Client: The target is a BTB domain-containing protein from Pseudocercospora.

Target sequence: MERYDIVDEGDIILQVQDSIELRVYSQVLRLNSSVFRAMLGKDWAEGKALIGANAGTPFCLELPDDDPEAMKLLCLVLHNRDYLSALPSPSAFLKYAEVVDKYNCAMAATLFSNVCLQHFQNMGPARIDLRGYAQILLATIRLDTASRFAFFAHVLMFHWNISDLLNARCEE

Starting minibinder: MRKKYKGKPDDDDEIINMIFSILVVYKIKLKKFEKEDEKKDDKDKEDRDKKFNKFVKKVIKKLLKIADRFEEKSEKRR

Predicted complex (target, then binder):
Amino acid sequence: MERYDIVDEGDIILQVQDSIELRVYSQVLRLNSSVFRAMLGKDWAEGKALIGANAGTPFCLELPDDDPEAMKLLCLVLHNRDYLSALPSPSAFLKYAEVVDKYNCAMAATLFSNVCLQHFQNMGPARIDLRGYAQILLATIRLDTASRFAFFAHVLMFHWNISDLLNARCEE
Amino acid sequence: MRKKYKGKPDDDDEIINMIFSILVVYKIKLKKFEKEDEKKDDKDKEDRDKKFNKFVKKVIKKLLKIADRFEEKSEKRR
């Protein structure tokens, strides 16, 4: 529905759910993600179709299961585009961490992830609520960062009382 | 979290609820630890810090175990 040209001459368009389209460089995806490298390899239908693709006839790849805003942020980070203008909320950061993990982009995402996590540490529990801390904690699990996990786990353990934790649980 | 749910993208809420439940259990255990520490002569902050760090490490390991279970489900889709 809405299209974002992350790069003007991109040879691939990622259609994320029925929500957004992202024009990007397939080579940037392959360089930074072992999952995209395999998915776009010449032994797969997508990789074969990509051989003839260019800016004029880009290959369209459907990603029906990914969070649109998280995938957009990942693409901005991987292409070194405008990803620092607004740092994500804890909930957006969790969704971002999930796509970083899914596509195995942790190395390329290291600096931005650390910027976000340090920002959350600096904000503290006066600015980030209980659910936000839990989202950040889960994100640190997705990103496999033990020191950040330990920090946020400690705050969760000691800043909020039992009543707060019981009341915060969502009934499903 | 189960495959029966229509691809609910926010299984995160279920994981977060489990995190809160685990933290409640460990906070109750922490209160018992603090009461036992008061009965002992409180002679060394270093000993208290060591017991606390061991307890926090147990909480961290439990939370990691939960994350691993969800990661295993996702990987088996390959």

Consultant: Every structure and outcome here is a computational prediction, and none comes from an assay.

Client: What happens with binder Ile16 to His?

Consultant: It comes out far behind the starting design in the prediction, and is dropped. Ile16, in the binder's first helix, rests against the target's Ala134 and Gln135. With His there is no reliable pose to inspect, though a polar ring may be a poor replacement for a hydrocarbon side chain here.

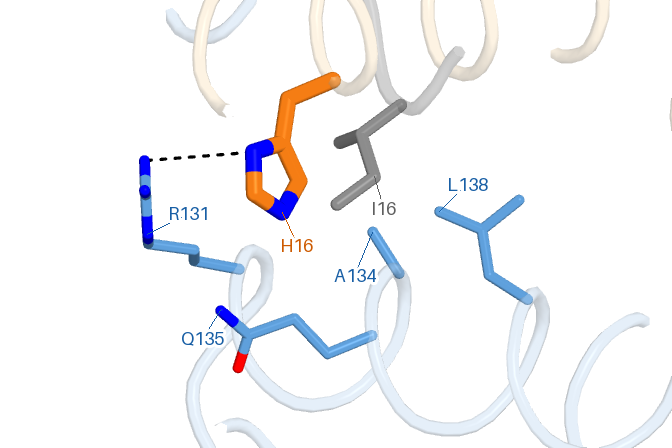
Binder Ile16 to His near target Ala134 and Gln135, with the old side chain gray, the new one orange and target residues blue. The close-ups each come from a single predicted structure, whose polar contacts are dashed; the text counts only contacts that most of the models share.

Client: And Val56 to Tyr, in the second helix?

Consultant: This is predicted to strengthen binding, and becomes the incumbent. Val56 has no consistent contact, whereas Tyr reaches the target's Met157 and Phe158, plausibly covering greasy surface that Val cannot. The pose also shifts: binder Leu64 gains target Phe149, while binder Val24 leaves target Ile162.

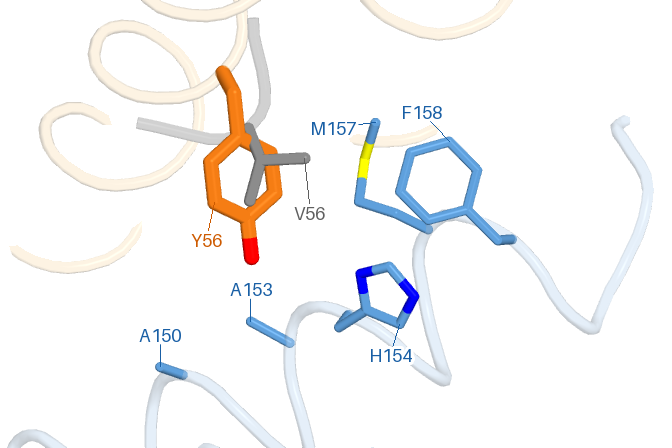
Binder Val56 to Tyr, with target His154, Met157 and Phe158.

Client: What about Ile16 to Tyr?

Consultant: Predicted binding is far weaker, so the incumbent stays. The packing of Ile on the target's Ala134 and Gln135 again gives way to no dependable pose. Taken with His, this suggests that the site accommodates rings poorly.

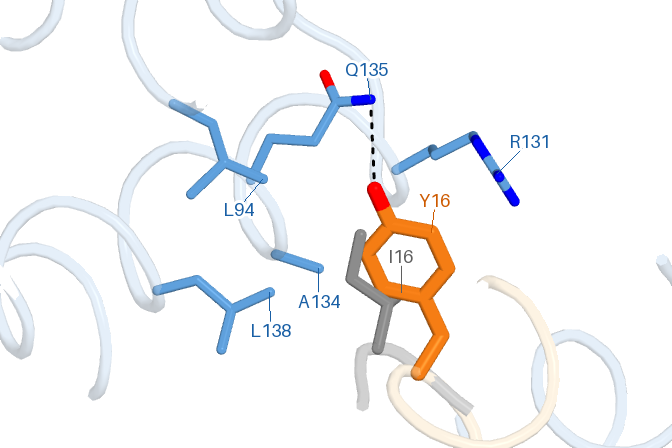
Binder Ile16 to Tyr, with target Arg131, Ala134, Gln135 and Leu138.

Client: How does Arg78 to Asn fare?

Consultant: It comes out level in the prediction and is not kept. Neither side chain at the binder's tail engages the target steadily, although binder Lys27 picks up packing on target Met157.

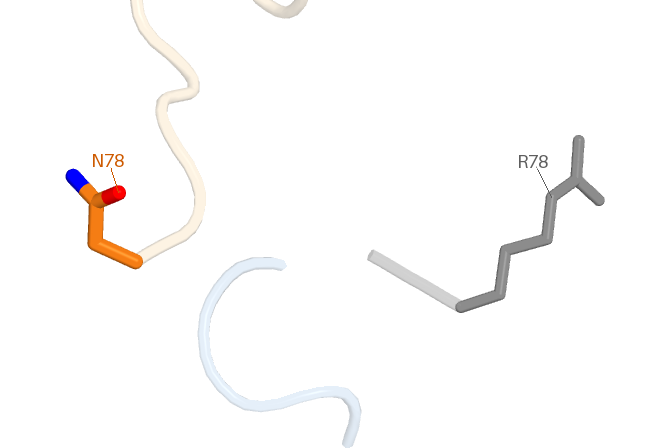
Binder Arg78 to Asn, with the old binder laid onto the new pose and no target residue close enough to draw.

Client: Ile28 to Gln?

Consultant: Predicted binding hardly changes, and Ile stays. Both residues only graze the target's Ile162 from the first helix, so there is probably little hydrophobic contact to lose.

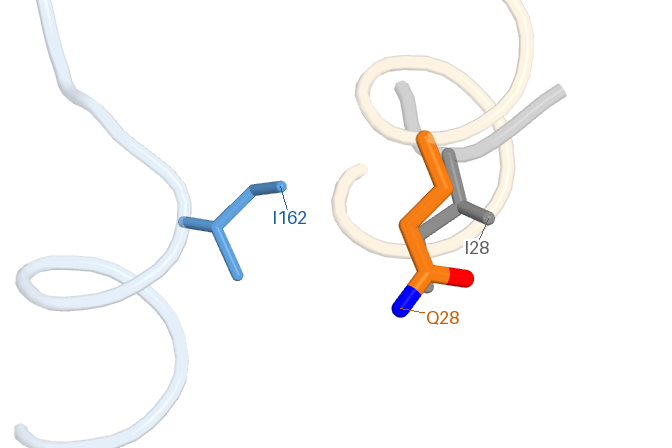
Binder Ile28 to Gln beside target Ile162.

Client: What does Leu30 to Ile do?

Consultant: The prediction is about even, so the incumbent holds. Leu brushes the target's Phe158 and Ile brushes Met157 instead, trading one marginal contact for another.

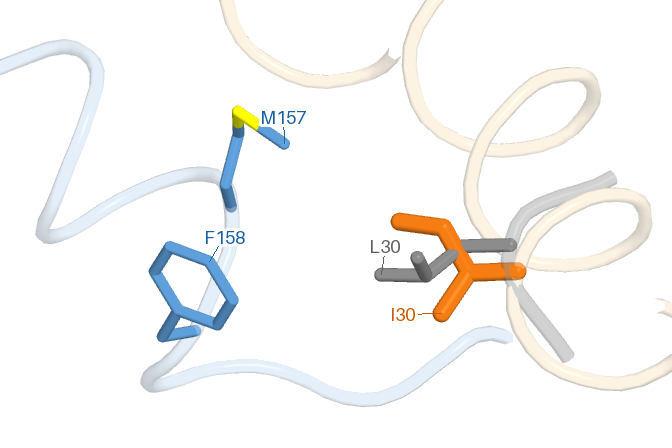
Binder Leu30 to Ile, with target Met157 and Phe158.

Client: And Val59 to Thr?

Consultant: This variant comes out ahead in the prediction and takes over as incumbent. Thr, similar in shape but bearing a hydroxyl, packs on the target's Met157 just as Val does, so that contact does not explain the gain. Elsewhere, binder Tyr26 meets Met157 and binder Glu71 forms a salt bridge with target Arg142, while binder Lys27 loses target Leu165.

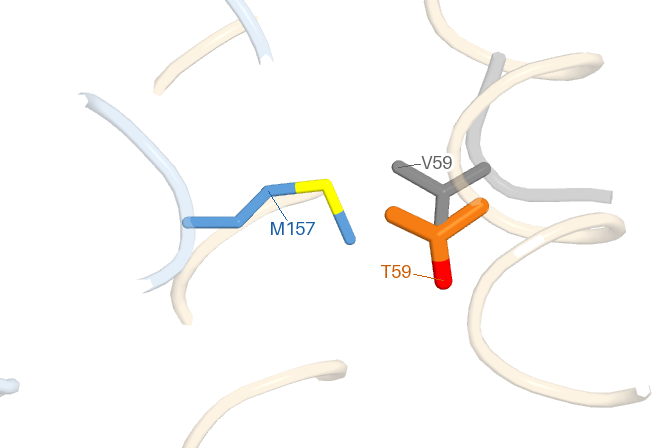
Binder Val59 to Thr against target Met157.

Client: What about Asp12 to Glu together with Tyr26 to Phe, both in the first helix?

Consultant: The pair is predicted to strengthen binding, and both substitutions enter the incumbent. Asp12 packs on the target's Leu94 but lies near Glu98, a like charge. The longer Glu keeps Leu94, forms a salt bridge with target Arg131 and hydrogen bonds to Gln135. Phe26 retains Tyr's contact with target Met157 and adds Phe158, nonpolar partners suited to a plain ring. As the pose shifts, binder Ile19 gains target Leu138 and binder Leu30 settles on Phe158. Either substitution, or both, could be responsible.

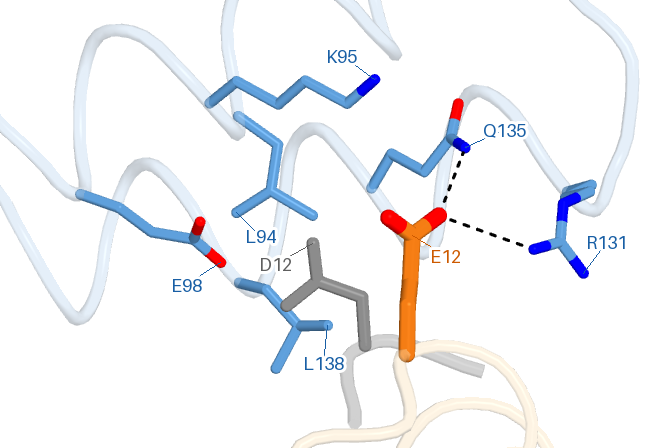
Binder Asp12 to Glu, with target Leu94, Glu98, Arg131 and Gln135.

Client: How about Asp13 to Thr with Tyr56 to Phe?

Consultant: Together they fall behind in the prediction, and neither is kept. Asp13 forms a salt bridge with the target's Arg131 and touches Cys170, albeit near the like-charged Glu172. Thr offers just a hydrogen bond to Arg131. Phe56 still packs on target Met157 and Phe158 but lacks the hydroxyl that bonds Tyr to His154. Binder Lys31 gains target Ile162, yet the polar losses may outweigh that, and their shares cannot be separated.

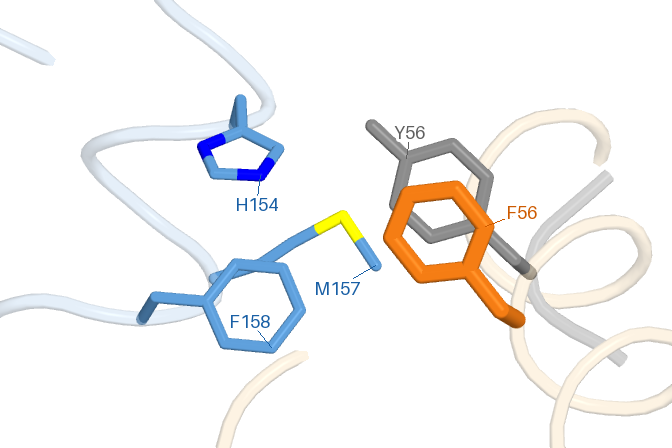
Binder Tyr56 to Phe, with target His154, Met157 and Phe158.

Client: Val24 to Ile?

Consultant: It ties with the incumbent in the prediction and is set aside. Both side chains lie on the target's Leu165 and Leu166, so the extra carbon finds no new partner.

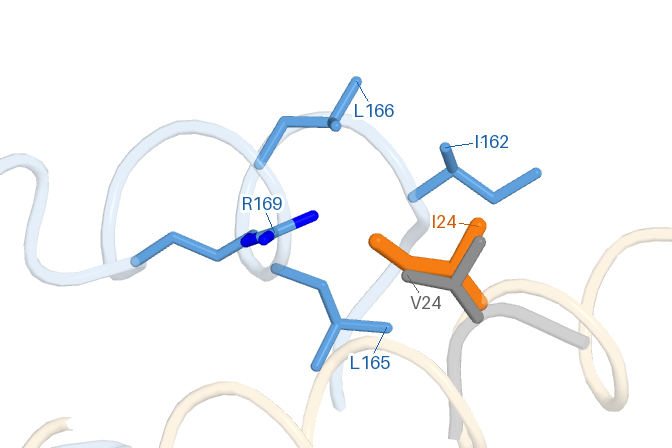
Binder Val24 to Ile, with target Leu165 and Leu166.

Client: What happens with Ile16 to Leu?

Consultant: Predicted binding is much the same, and Ile remains. Leu keeps the contacts Ile now makes with the target's Arg131 and Ala134 and adds Gln135, while binder Phe20 loses target Leu165. The site seems to accept an aliphatic side chain of this size far more readily than either ring.

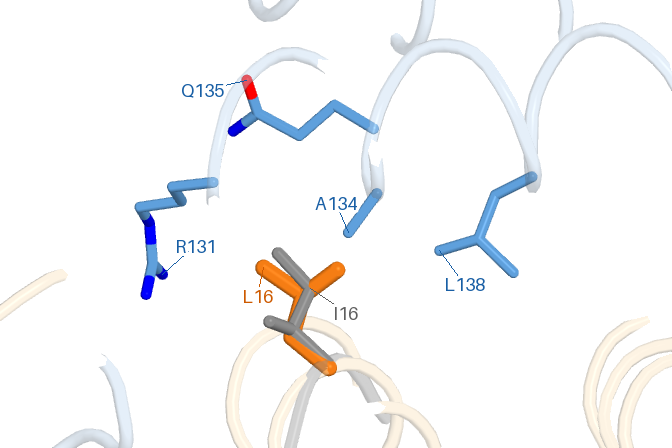
Binder Ile16 to Leu, with target Arg131, Ala134 and Gln135.

Client: And Lys29 to Gly with Ile60 to Gln?

Consultant: The prediction puts this variant ahead, making it the incumbent. Position 29 has no stable target contact before or after. In the second helix, Ile60 packs on the target's Phe149 and Met157, whereas Gln lies on Ala153 and Met157. Binder Tyr56 adds packing on target His154, and binder Leu63 on Met157. The helix may be seating better, but neither substitution can be credited alone.

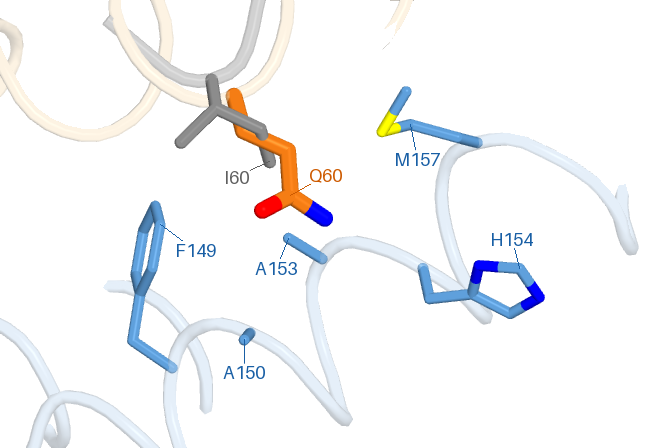
Binder Ile60 to Gln, with target Phe149, Ala153 and Met157.

Client: What about Glu12 to Gln with Tyr56 to Phe?

Consultant: This is predicted to weaken binding greatly, so both are discarded. Neutral Gln12 keeps the target's Leu94 but loses the Arg131 salt bridge and the Gln135 hydrogen bond. Phe56 keeps target Met157 and Phe158 but no longer bonds to or packs on His154. Binder Phe52, Gln60 and Phe70 also lose target Phe158, Ala153 and Arg142, respectively. These polar links may hold both helices in place, though Phe56 never appears alone, so its own cost is uncertain.

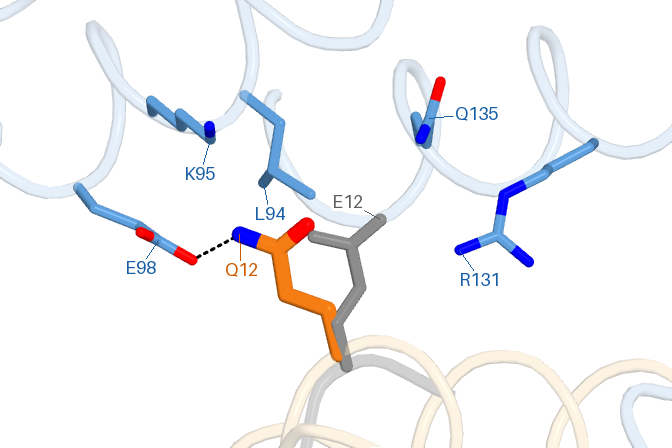
Binder Glu12 to Gln, with target Leu94, Arg131 and Gln135.

Client: How does Val24 to Ile do on the present incumbent?

Consultant: Again the prediction is level, and Val stays. Val now touches only the target's Leu165. Ile adds Leu166, but binder Phe52 loses target Phe158, perhaps offsetting that.

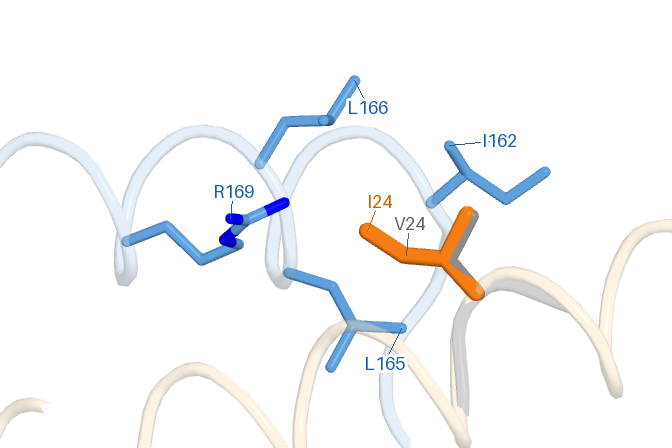
Binder Val24 to Ile, with target Ile162, Leu165 and Leu166.

Client: Arg2 to Ser?

Consultant: It makes no appreciable difference to predicted binding and is not adopted. This position is in the binder's opening loop, where neither residue has a lasting hold on the target.

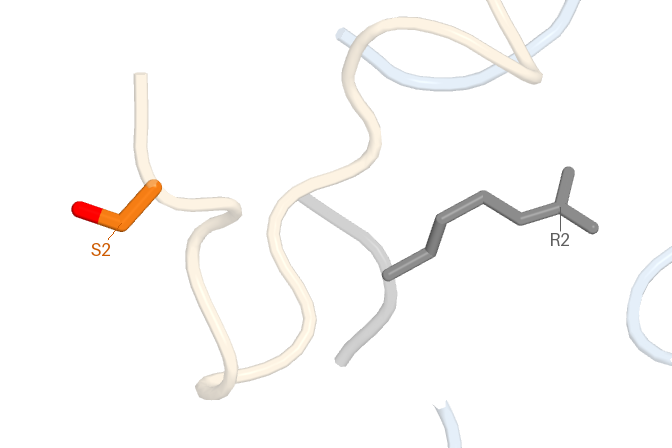
Binder Arg2 to Ser, with the old binder laid onto the new pose and no target residue near enough to show.

Client: What does Leu30 to Lys do?

Consultant: The variant comes out neither ahead nor behind in the prediction, and Leu stays. Both pack on the target's Phe158. The hydrocarbon stem of Lys can probably stand in for Leu while its charge remains in water.

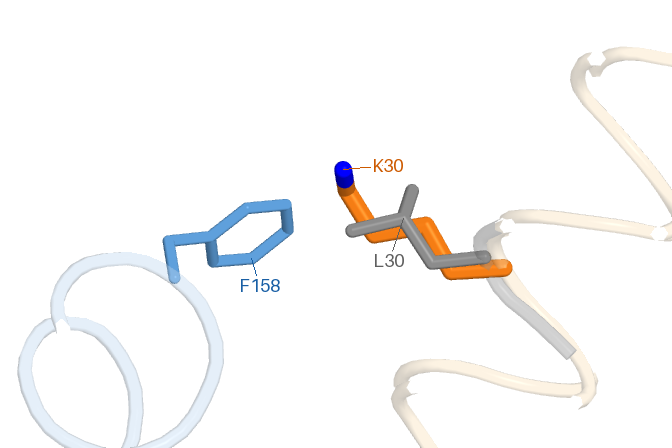
Binder Leu30 to Lys beside target Phe158.

Client: And Gln60 to Leu?

Consultant: Predicted binding is about unchanged, so the incumbent stands. Gln packs on the target's Ala153 and Met157, while Leu only skims those and Phe149. Binder Tyr56 loses its packing on target His154, and binder Leu63 loses Met157. Since Leu does about as well regardless, the Gln amide seems inessential, and those contacts are a doubtful explanation for the earlier gain.

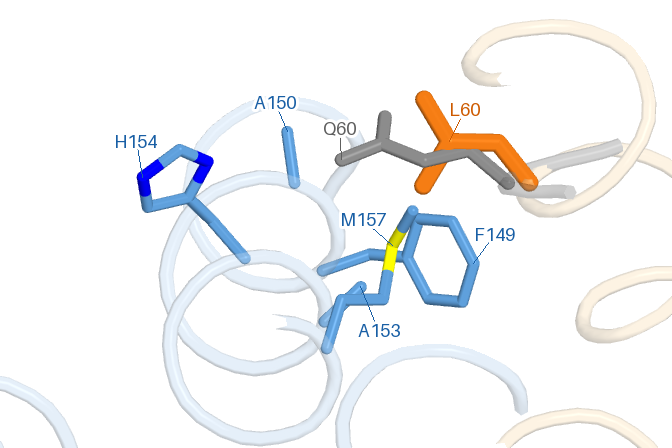
Binder Gln60 to Leu, with target Phe149, Ala153 and Met157.

Client: Which design is best overall?

Consultant: The incumbent, which carries Asp12 to Glu, Tyr26 to Phe, Lys29 to Gly, Val56 to Tyr, Val59 to Thr and Ile60 to Gln. It comes out far ahead of the start in the prediction, with a confidently modelled interface.

Its sequence is: MRKKYKGKPDDEDEIINMIFSILVVFKIGLKKFEKEDEKKDDKDKEDRDKKFNKFYKKTQKKLLKIADRFEEKSEKRR

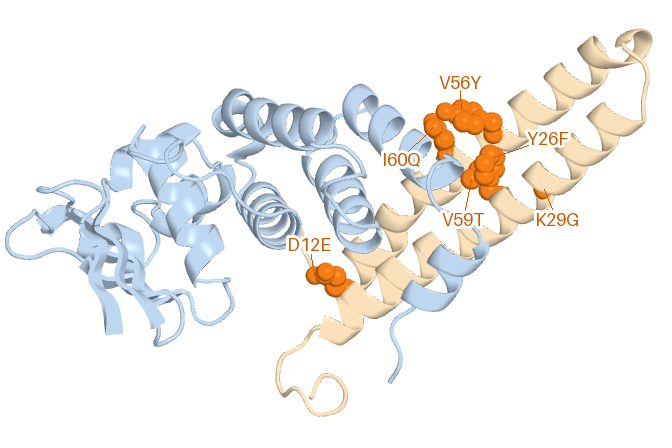
The whole final complex, with the target pale blue, the binder pale orange and side chains that differ from the start as orange spheres.

Client: So what does this target want from a binder?

Consultant: The predictions favor a largely hydrophobic face with well-placed polar links. On the first helix, they favor Ile or Leu at position 16 against the target's Ala134, and acids at 12 and 13 facing its Arg131. Binder Phe20 and Leu23 cover the patch around target Leu165, while binder Asn17, Ser21 and Lys27 supply hydrogen bonds, although none of these is varied.

Around the target's Met157 and Phe158, the favored arrangement has binder Phe26, Thr59 and especially Tyr56, whose ring packs there while its hydroxyl reaches target His154. Binder positions 24, 28, 30 and 60 allow some variation, and the substitutions near either end make little difference.

The predictions argue against His or Tyr at binder position 16, and against removing the charge at 12 or 13 together with the hydroxyl at 56.